The starting design was a nanobody modelled against the cell wall-active antibiotic response protein YvqF from Natranaerovirga, possibly a single domain of it. It lay across the target's strands and neighbouring loops, using all three CDRs and part of its framework.

Target: MSLKKKGIAFIALSGAGFLIYKVTGKVNKLKNEYEKCFTFTGKEIRYDQEIFNSESVAAAFSAVEIDFTGAELEEDVNILDLYCEFSAISIKVPEDWNIILEGKNKKSAIQNKAINENDYEDGPKLIIKYDIRFSALEIKN

Starting nanobody: QVQLVESGGGLVQVGGSLRLSCVVSGSTSWRYFAGWYRQAPGKRREMVADILSEDGLQYAGSVKGRFTISRDNAKKTSYLQMNNVKPEDTGVYYCRLFLKGMYWGQGTQVTVSS

In silico complex, binder last:
């Protein structure tokens, strides 16, 4: 099942000039508050033997895939600050990471399918701080 | 540019108390306030206390019950209250700020002597 299809299906239609104005203002606000901001697009962020230094990501009317399987971590606690509106987000994480989800959900689906094979808390932590609205969020291995 | 300046470090006797401060400057926006990390000589930098969300505080097991993290958003300042300090608390203390991305201060030395 593709989250990109669900994200596209959730994108609301608007022909009104007032709605365009409000969306433009929203996008500008998100660009000021989040390091990466995706709008009306499909995107994949892959960390292939790259250091993840905690980041903020906003998505609006988008489908975004974030792949951490090749990521390197220099700290014990790492943060992904995530804003989603009318979007679908899929996050792939290594099995040895401890995933902590916390945040706000407004009429959105959140599925954590990640399996941590460590029975002990030895692996690094990824805290996904989310504010999701009319969106879908999936975390998997 | 965003800068974090730690202060309040120094020499403290075992069992004593110390309050560290971290002042944020150069910020044009603020969404989340970060925590405190420390590094002893020859060891990895470790989390001491972190403010993870509006409701989420996290402490290292070795400092739980002795240290308290807090913040004053109006002053853009984070505090680490260190009580009943032990020799193993000696190290360089860094504040960490999450603001669109992650920022670190330059550190302040805490030395616990008997």
């Amino acid at each position: 099942m593709s989250l990109k299809k669900k994200g596209i299906a959730f994108i609301a239609l608007s022909g009104a000039g007032f709605l365009i104005y409000k969306v433009t203002g929203k996008v500008n606000k998100l660009k000021n508050e989040y390091e990466k901001c995706f709008t009306f697009t499909g995107k994949e962020i892959r960390y292939d033997q790259e250091i993840f230094n905690s980041e903020s990501v906003a998505a609006a009317f988008s489908a975004v895939e974030i792949d951490f399987t090749g990521a390197e971590l220099e700290e014990d606690v790492n943060i992904l600050d995530l804003y989603c509106e009318f979007s679908a987000i899929s996050i792939k994480v290594p099995e040895d990471w401890n995933i902590i989800l916390e945040g706000k959900n407004k009429k959105s689906a959140i599925q954590n399918k990640a399996i941590n094979e460590n029975d002990y808390e030895d692996g690094p932590k990824l805290i996904i701080k989310y504010d999701i609205r009319f969106s879908a969020l999936e975390i998997k291995n | 540019q965003v800068q974090l300046v730690e202060s309040g470090g120094g020499l403290v006797q075992v069992g004593g108390s110390l309050r560290l401060s971290c002042v944020v400057s150069g910020s044009t926006s603020w969404r989340y306030f970060a925590g405190w990390y420390r590094q002893a000589p020859g060891k990895r930098r470790e989390m001491v206390a972190d403010i993870l969300s509006e409701d989420g505080l996290q402490y290292a097991g070795s400092v739980k019950g002795r240290f308290t993290i807090s913040r004053d958003n109006a002053k853009k300042t984070s505090y680490l209250q260190m009580n009943n300090v032990k020799p193993e608390d000696t190290g360089v203390y860094y504040c960490r700020l999450f603001l669109k991305g992650m920022y670190w201060g330059q550190g302040t030395q805490v030395t616990v002597s008997s």

All structures and outcomes came from prediction, and none was measured. Numbering runs sequentially along each chain, without an antibody scheme.

In CDR3, Phe98 rested on the target's Ser54, Glu55, Ser56, Ile79 and Asp81, while Lys100 reached target residues 32 to 34. Arg31 in CDR1 paired with the target's Asp81, and Leu52 and Ser53 in CDR2 met its Ile127 and Glu102. Each mutant was made from, and compared with, the best design so far.

When introduced into this binder, Arg31His+Glu54Trp sharply impaired predicted binding. No reliable pose emerged. Arg31 had bonded to the target's Tyr34 and Asp81, links that a shorter, mostly neutral histidine may not sustain. Glu54 had made no lasting contact.

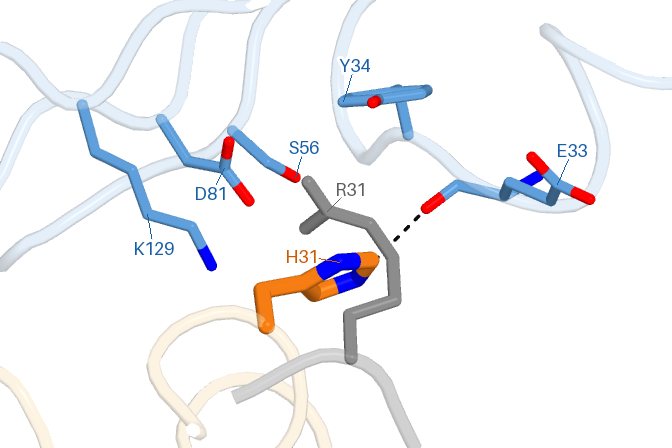
Arg31His near the target's Tyr34 and Asp81, with the old side chain gray, the new one orange and target residues blue. These views use one predicted model apiece and draw its polar contacts as dashes; the text follows the consensus of the predictions, so the two can differ.

The Arg31Asp+Lys100Arg mutant's affinity was estimated to be higher than the starting design's, and both edits were kept. Arg100 took over Arg31's bonds to the target's Tyr34 and Asp81, while Asp31 formed a salt bridge with its Lys129. The edits plausibly cooperated, giving each target charge an opposite partner.

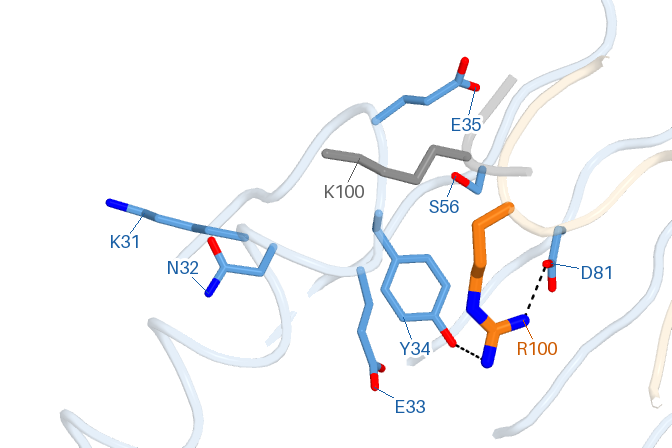
Lys100Arg beside the target's Glu33, Tyr34, Ser56 and Asp81.

Modelled next was Asp31Thr+Asp50Val, which appeared to weaken binding greatly. Neutral Thr31 lost the bridge to the target's Lys129, and Val50, like the aspartate before it, only grazed the target. The pose shifted, and framework contacts with the target's Glu75 and Asp76 disappeared.

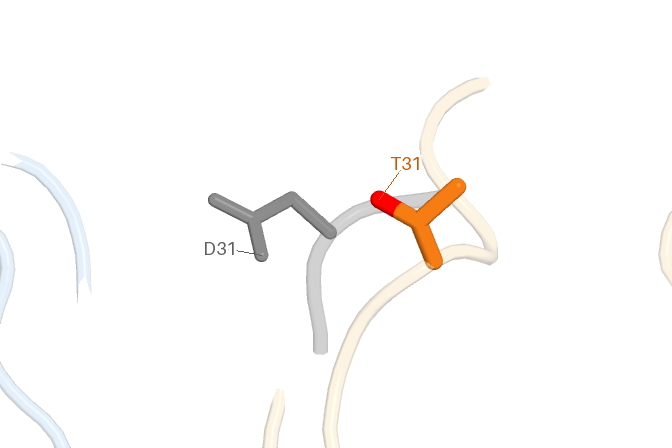
Asp31Thr, with the old binder laid onto the new pose and no target residue close enough to draw.

Arg100Tyr+Gly101Asn was likely a major setback. The model could not place the binder with confidence. Tyrosine cannot reproduce Arg100's salt bridge to the target's Asp81, and replacing Gly101, which had merely brushed its Glu35, may have constrained CDR3.

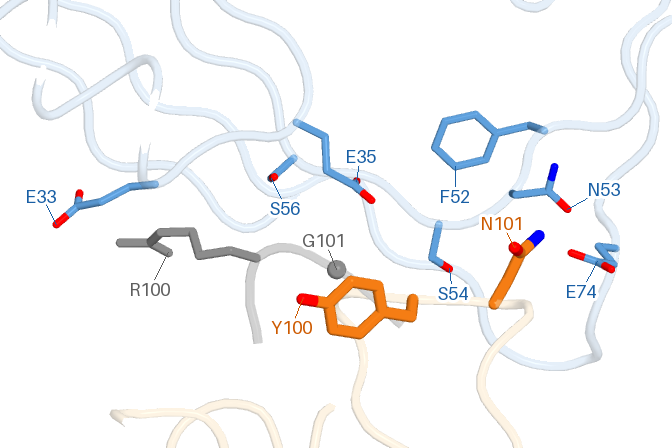
Arg100Tyr+Gly101Asn laid onto the earlier pose, near the target's Glu33, Glu35 and Ser56.

With Leu52Ile+Arg100Leu, engagement with the target was expected to be severely impaired. The pose became uncertain. Leucine offered no charge or side-chain hydrogen bonds in Arg100's polar site, and Ile52 reshaped a side chain that had leaned on the target's Ile127.

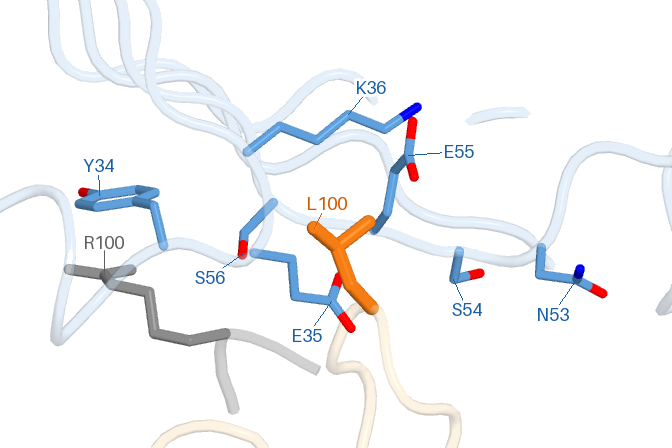
Arg100Leu laid onto the earlier pose, near the target's Tyr34, Glu55 and Ser56.

Introducing Asp31Ala+Arg96Tyr greatly reduced predicted binding. No dependable pose remained. The edits removed two charged groups at once: Asp31 had paired with the target's Lys129, and Arg96 had hydrogen-bonded to the backbone of its Val77.

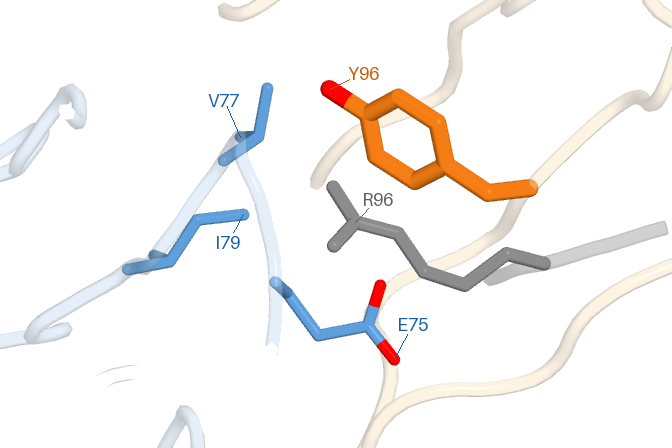
Arg96Tyr near the target's Glu75, Val77 and Ile79.

The affinity of Leu52Met+Arg100Lys was estimated to be far below that of the best design so far. Its placement was unresolved. Lysine had worked at this position alongside Arg31, but may not bridge the target's Tyr34 and Asp81 alone. Flexible Met52 could also have fitted its Ile127 poorly.

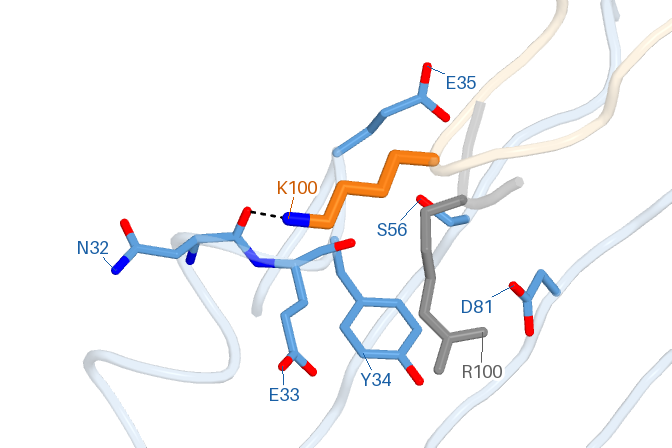
Arg100Lys near the target's Glu33, Tyr34 and Asp81.

Asp31Glu+Leu52Asn appeared to impair modelled binding badly. Again there was no trustworthy pose. Glu31 kept the charge that had suited the target's Lys129 but lengthened its reach, while polar Asn52 replaced a hydrophobic partner for its Ile127.

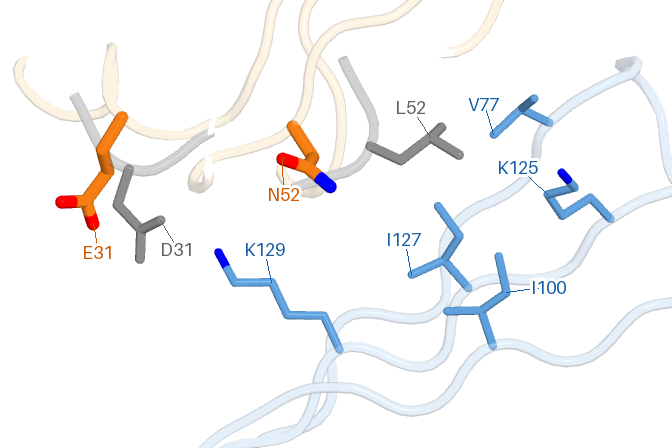
Leu52Asn+Asp31Glu laid onto the earlier pose, near the target's Ile127 and Lys129.

Gln58Leu+Phe98Trp was likely an improvement, and both edits were carried forward. Position 58 traded a hydrogen bond to the target's Lys125 for hydrophobic contact with its Ile100. Trp98 kept phenylalanine's packing and added a hydrogen bond to the target's Asp81, as its indole NH allows. Arg100 lost its bridge to that aspartate, while Asp31 gained one to the target's Lys104.

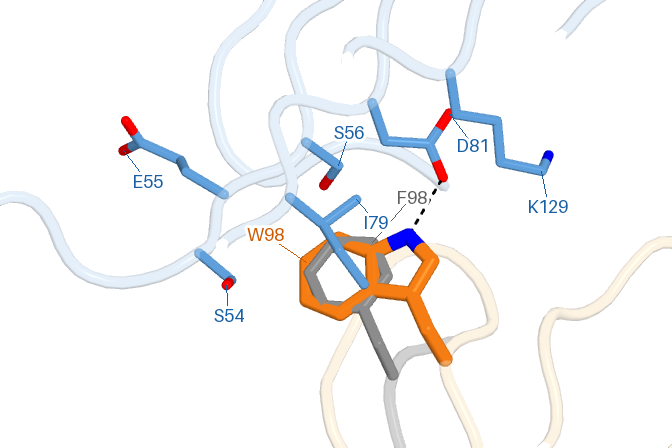
Phe98Trp against the target's Ser54, Glu55, Ile79 and Asp81.

With Asp31Thr+Ser53Phe, engagement was predicted to be much weaker. Thr31 gave up the bridges to the target's Lys104 and Lys129. Phe53 lay against its Glu102 and bonded through the backbone, but lacked serine's hydroxyl, probably a better match for a carboxylate.

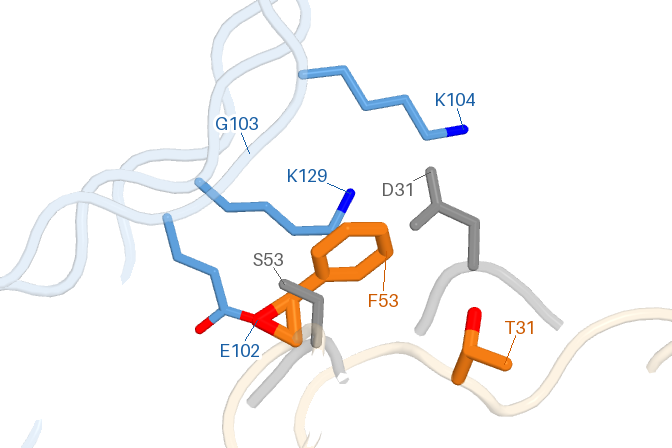
Ser53Phe+Asp31Thr with the target's Glu102, Lys104 and Lys129.

In this binder, Ser53Pro+Trp98Phe strongly impaired computed binding. Both new residues still touched the target, but the hydrogen bonds to its Glu102 and Asp81 were gone. Neither proline nor phenylalanine has a side-chain donor for these acids.

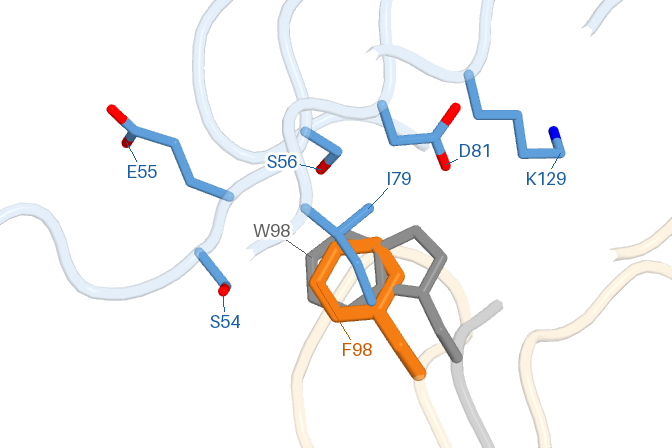
Trp98Phe beside the target's Glu55, Ile79 and Asp81.

The Phe33Ile+Gly101Tyr mutant's estimated affinity exceeded that of the best design so far, and both edits were retained. The smaller Ile33 stayed against the target's Ile79 and Lys129 but left Ile127. Tyr101 added packing on the target's Glu35, where glycine had offered nothing steady. Arg100 regained its bridge to the target's Asp81, though Asp31 lost Lys104.

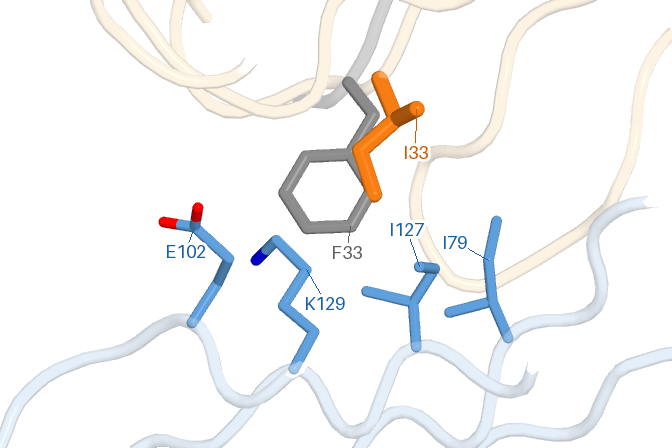
Phe33Ile among the target's Ile79, Ile127 and Lys129.

Modelling Gly56Glu+Trp98Phe suggested weaker binding. Glu56 brought a negative charge close to the target's Glu102, where glycine had made no stable contact. Phe98 lost the hydrogen bond to the target's Asp81 and contact with its Ser56. Either change could explain the decline.

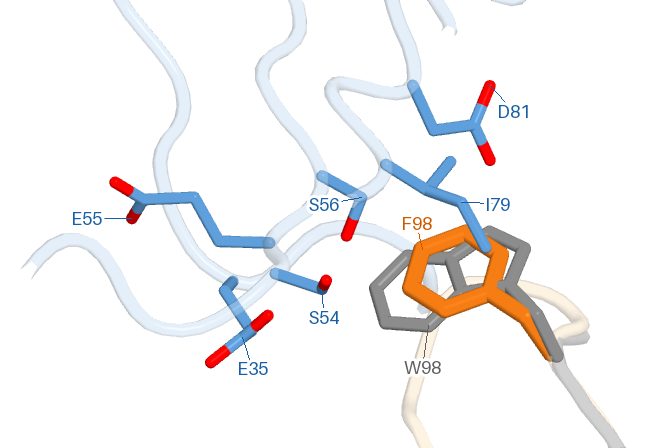
Trp98Phe near the target's Ser56, Ile79 and Asp81.

Arg96Phe+Arg100Asn was probably a large step back. Phe96 packed against the target's Val77 in place of bonding to its backbone. Short, neutral Asn100 only skimmed the target, forfeiting salt bridges to its Glu33 and Asp81. The framework bridge from Arg45 to the target's Glu75 also broke.

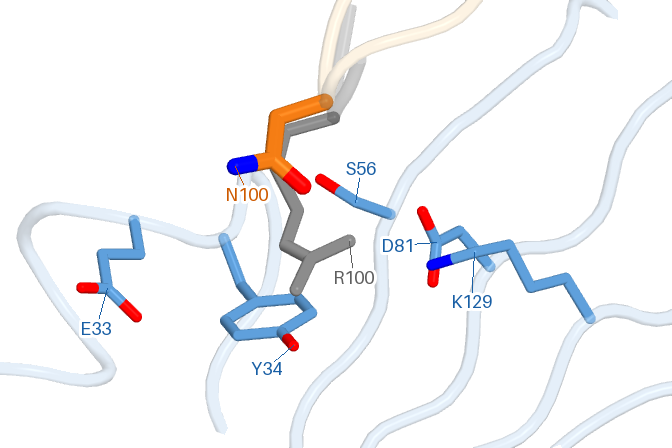
Arg100Asn near the target's Glu33, Tyr34 and Asp81.

Taking on Ser53Thr+Arg100Pro was expected to leave engagement far weaker. No convincing pose was found. Thr53 kept a hydroxyl for the target's Glu102, so proline was the likelier cause, removing Arg100's charge and backbone NH.

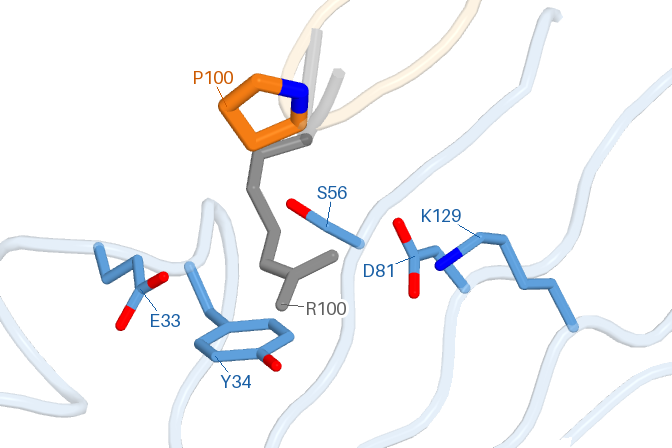
Arg100Pro laid onto the earlier pose, near the target's Glu33, Ser56 and Asp81.

Arg96Asn+Met102Phe had little net effect on predicted binding and was not kept. Asn96 lost the backbone bond to the target's Val77, while Phe102 settled against its Ser54 and Ile79, which methionine had only grazed. The changes may have offset each other, and they showed that Arg96 was not indispensable in this setting.

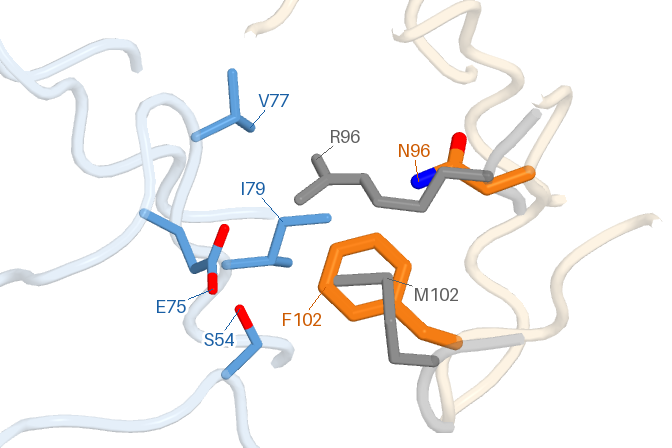
Met102Phe+Arg96Asn near the target's Ser54, Val77 and Ile79.

The best design overall carried Arg31Asp+Phe33Ile+Gln58Leu+Phe98Trp+Lys100Arg+Gly101Tyr. It was predicted to bind far better than the start, with a confidently modelled interface.

Final nanobody: QVQLVESGGGLVQVGGSLRLSCVVSGSTSWDYIAGWYRQAPGKRREMVADILSEDGLLYAGSVKGRFTISRDNAKKTSYLQMNNVKPEDTGVYYCRLWLRYMYWGQGTQVTVSS

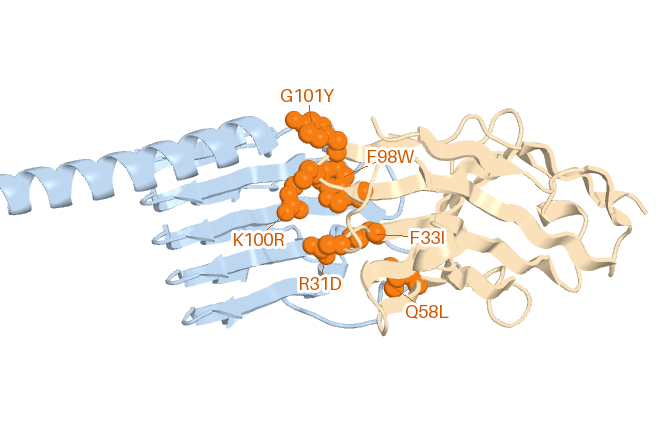
The final complex, with the target pale blue, the binder pale orange and side chains that differ from the start as orange spheres.

Because edits always came in pairs, the preferences at single positions remain inferences. The predictions favored arginine at binder position 100, spanning the target's Glu33, Tyr34 and Asp81, and aspartate at 31, opposite its Lys129. Every mutant that replaced either fared far worse, even with like-charged substitutes. They also favored tryptophan at 98, combining broad packing with a hydrogen bond to the target's Asp81, and a small donor, Ser53, for its Glu102.

Around these, the favored binder placed aliphatic Ile33, Leu52 and Leu58 over the target's Ile79, Ile100 and Ile127, and aromatic Tyr101 against its Glu35. Framework Arg44 and Arg45 met the acidic loop from Glu74 to Asp76. The predictions argued against removing the charges at 31 and 100, stripping hydrogen-bond donors from 53 and 98, or placing an acid at 56 beside the target's Glu102.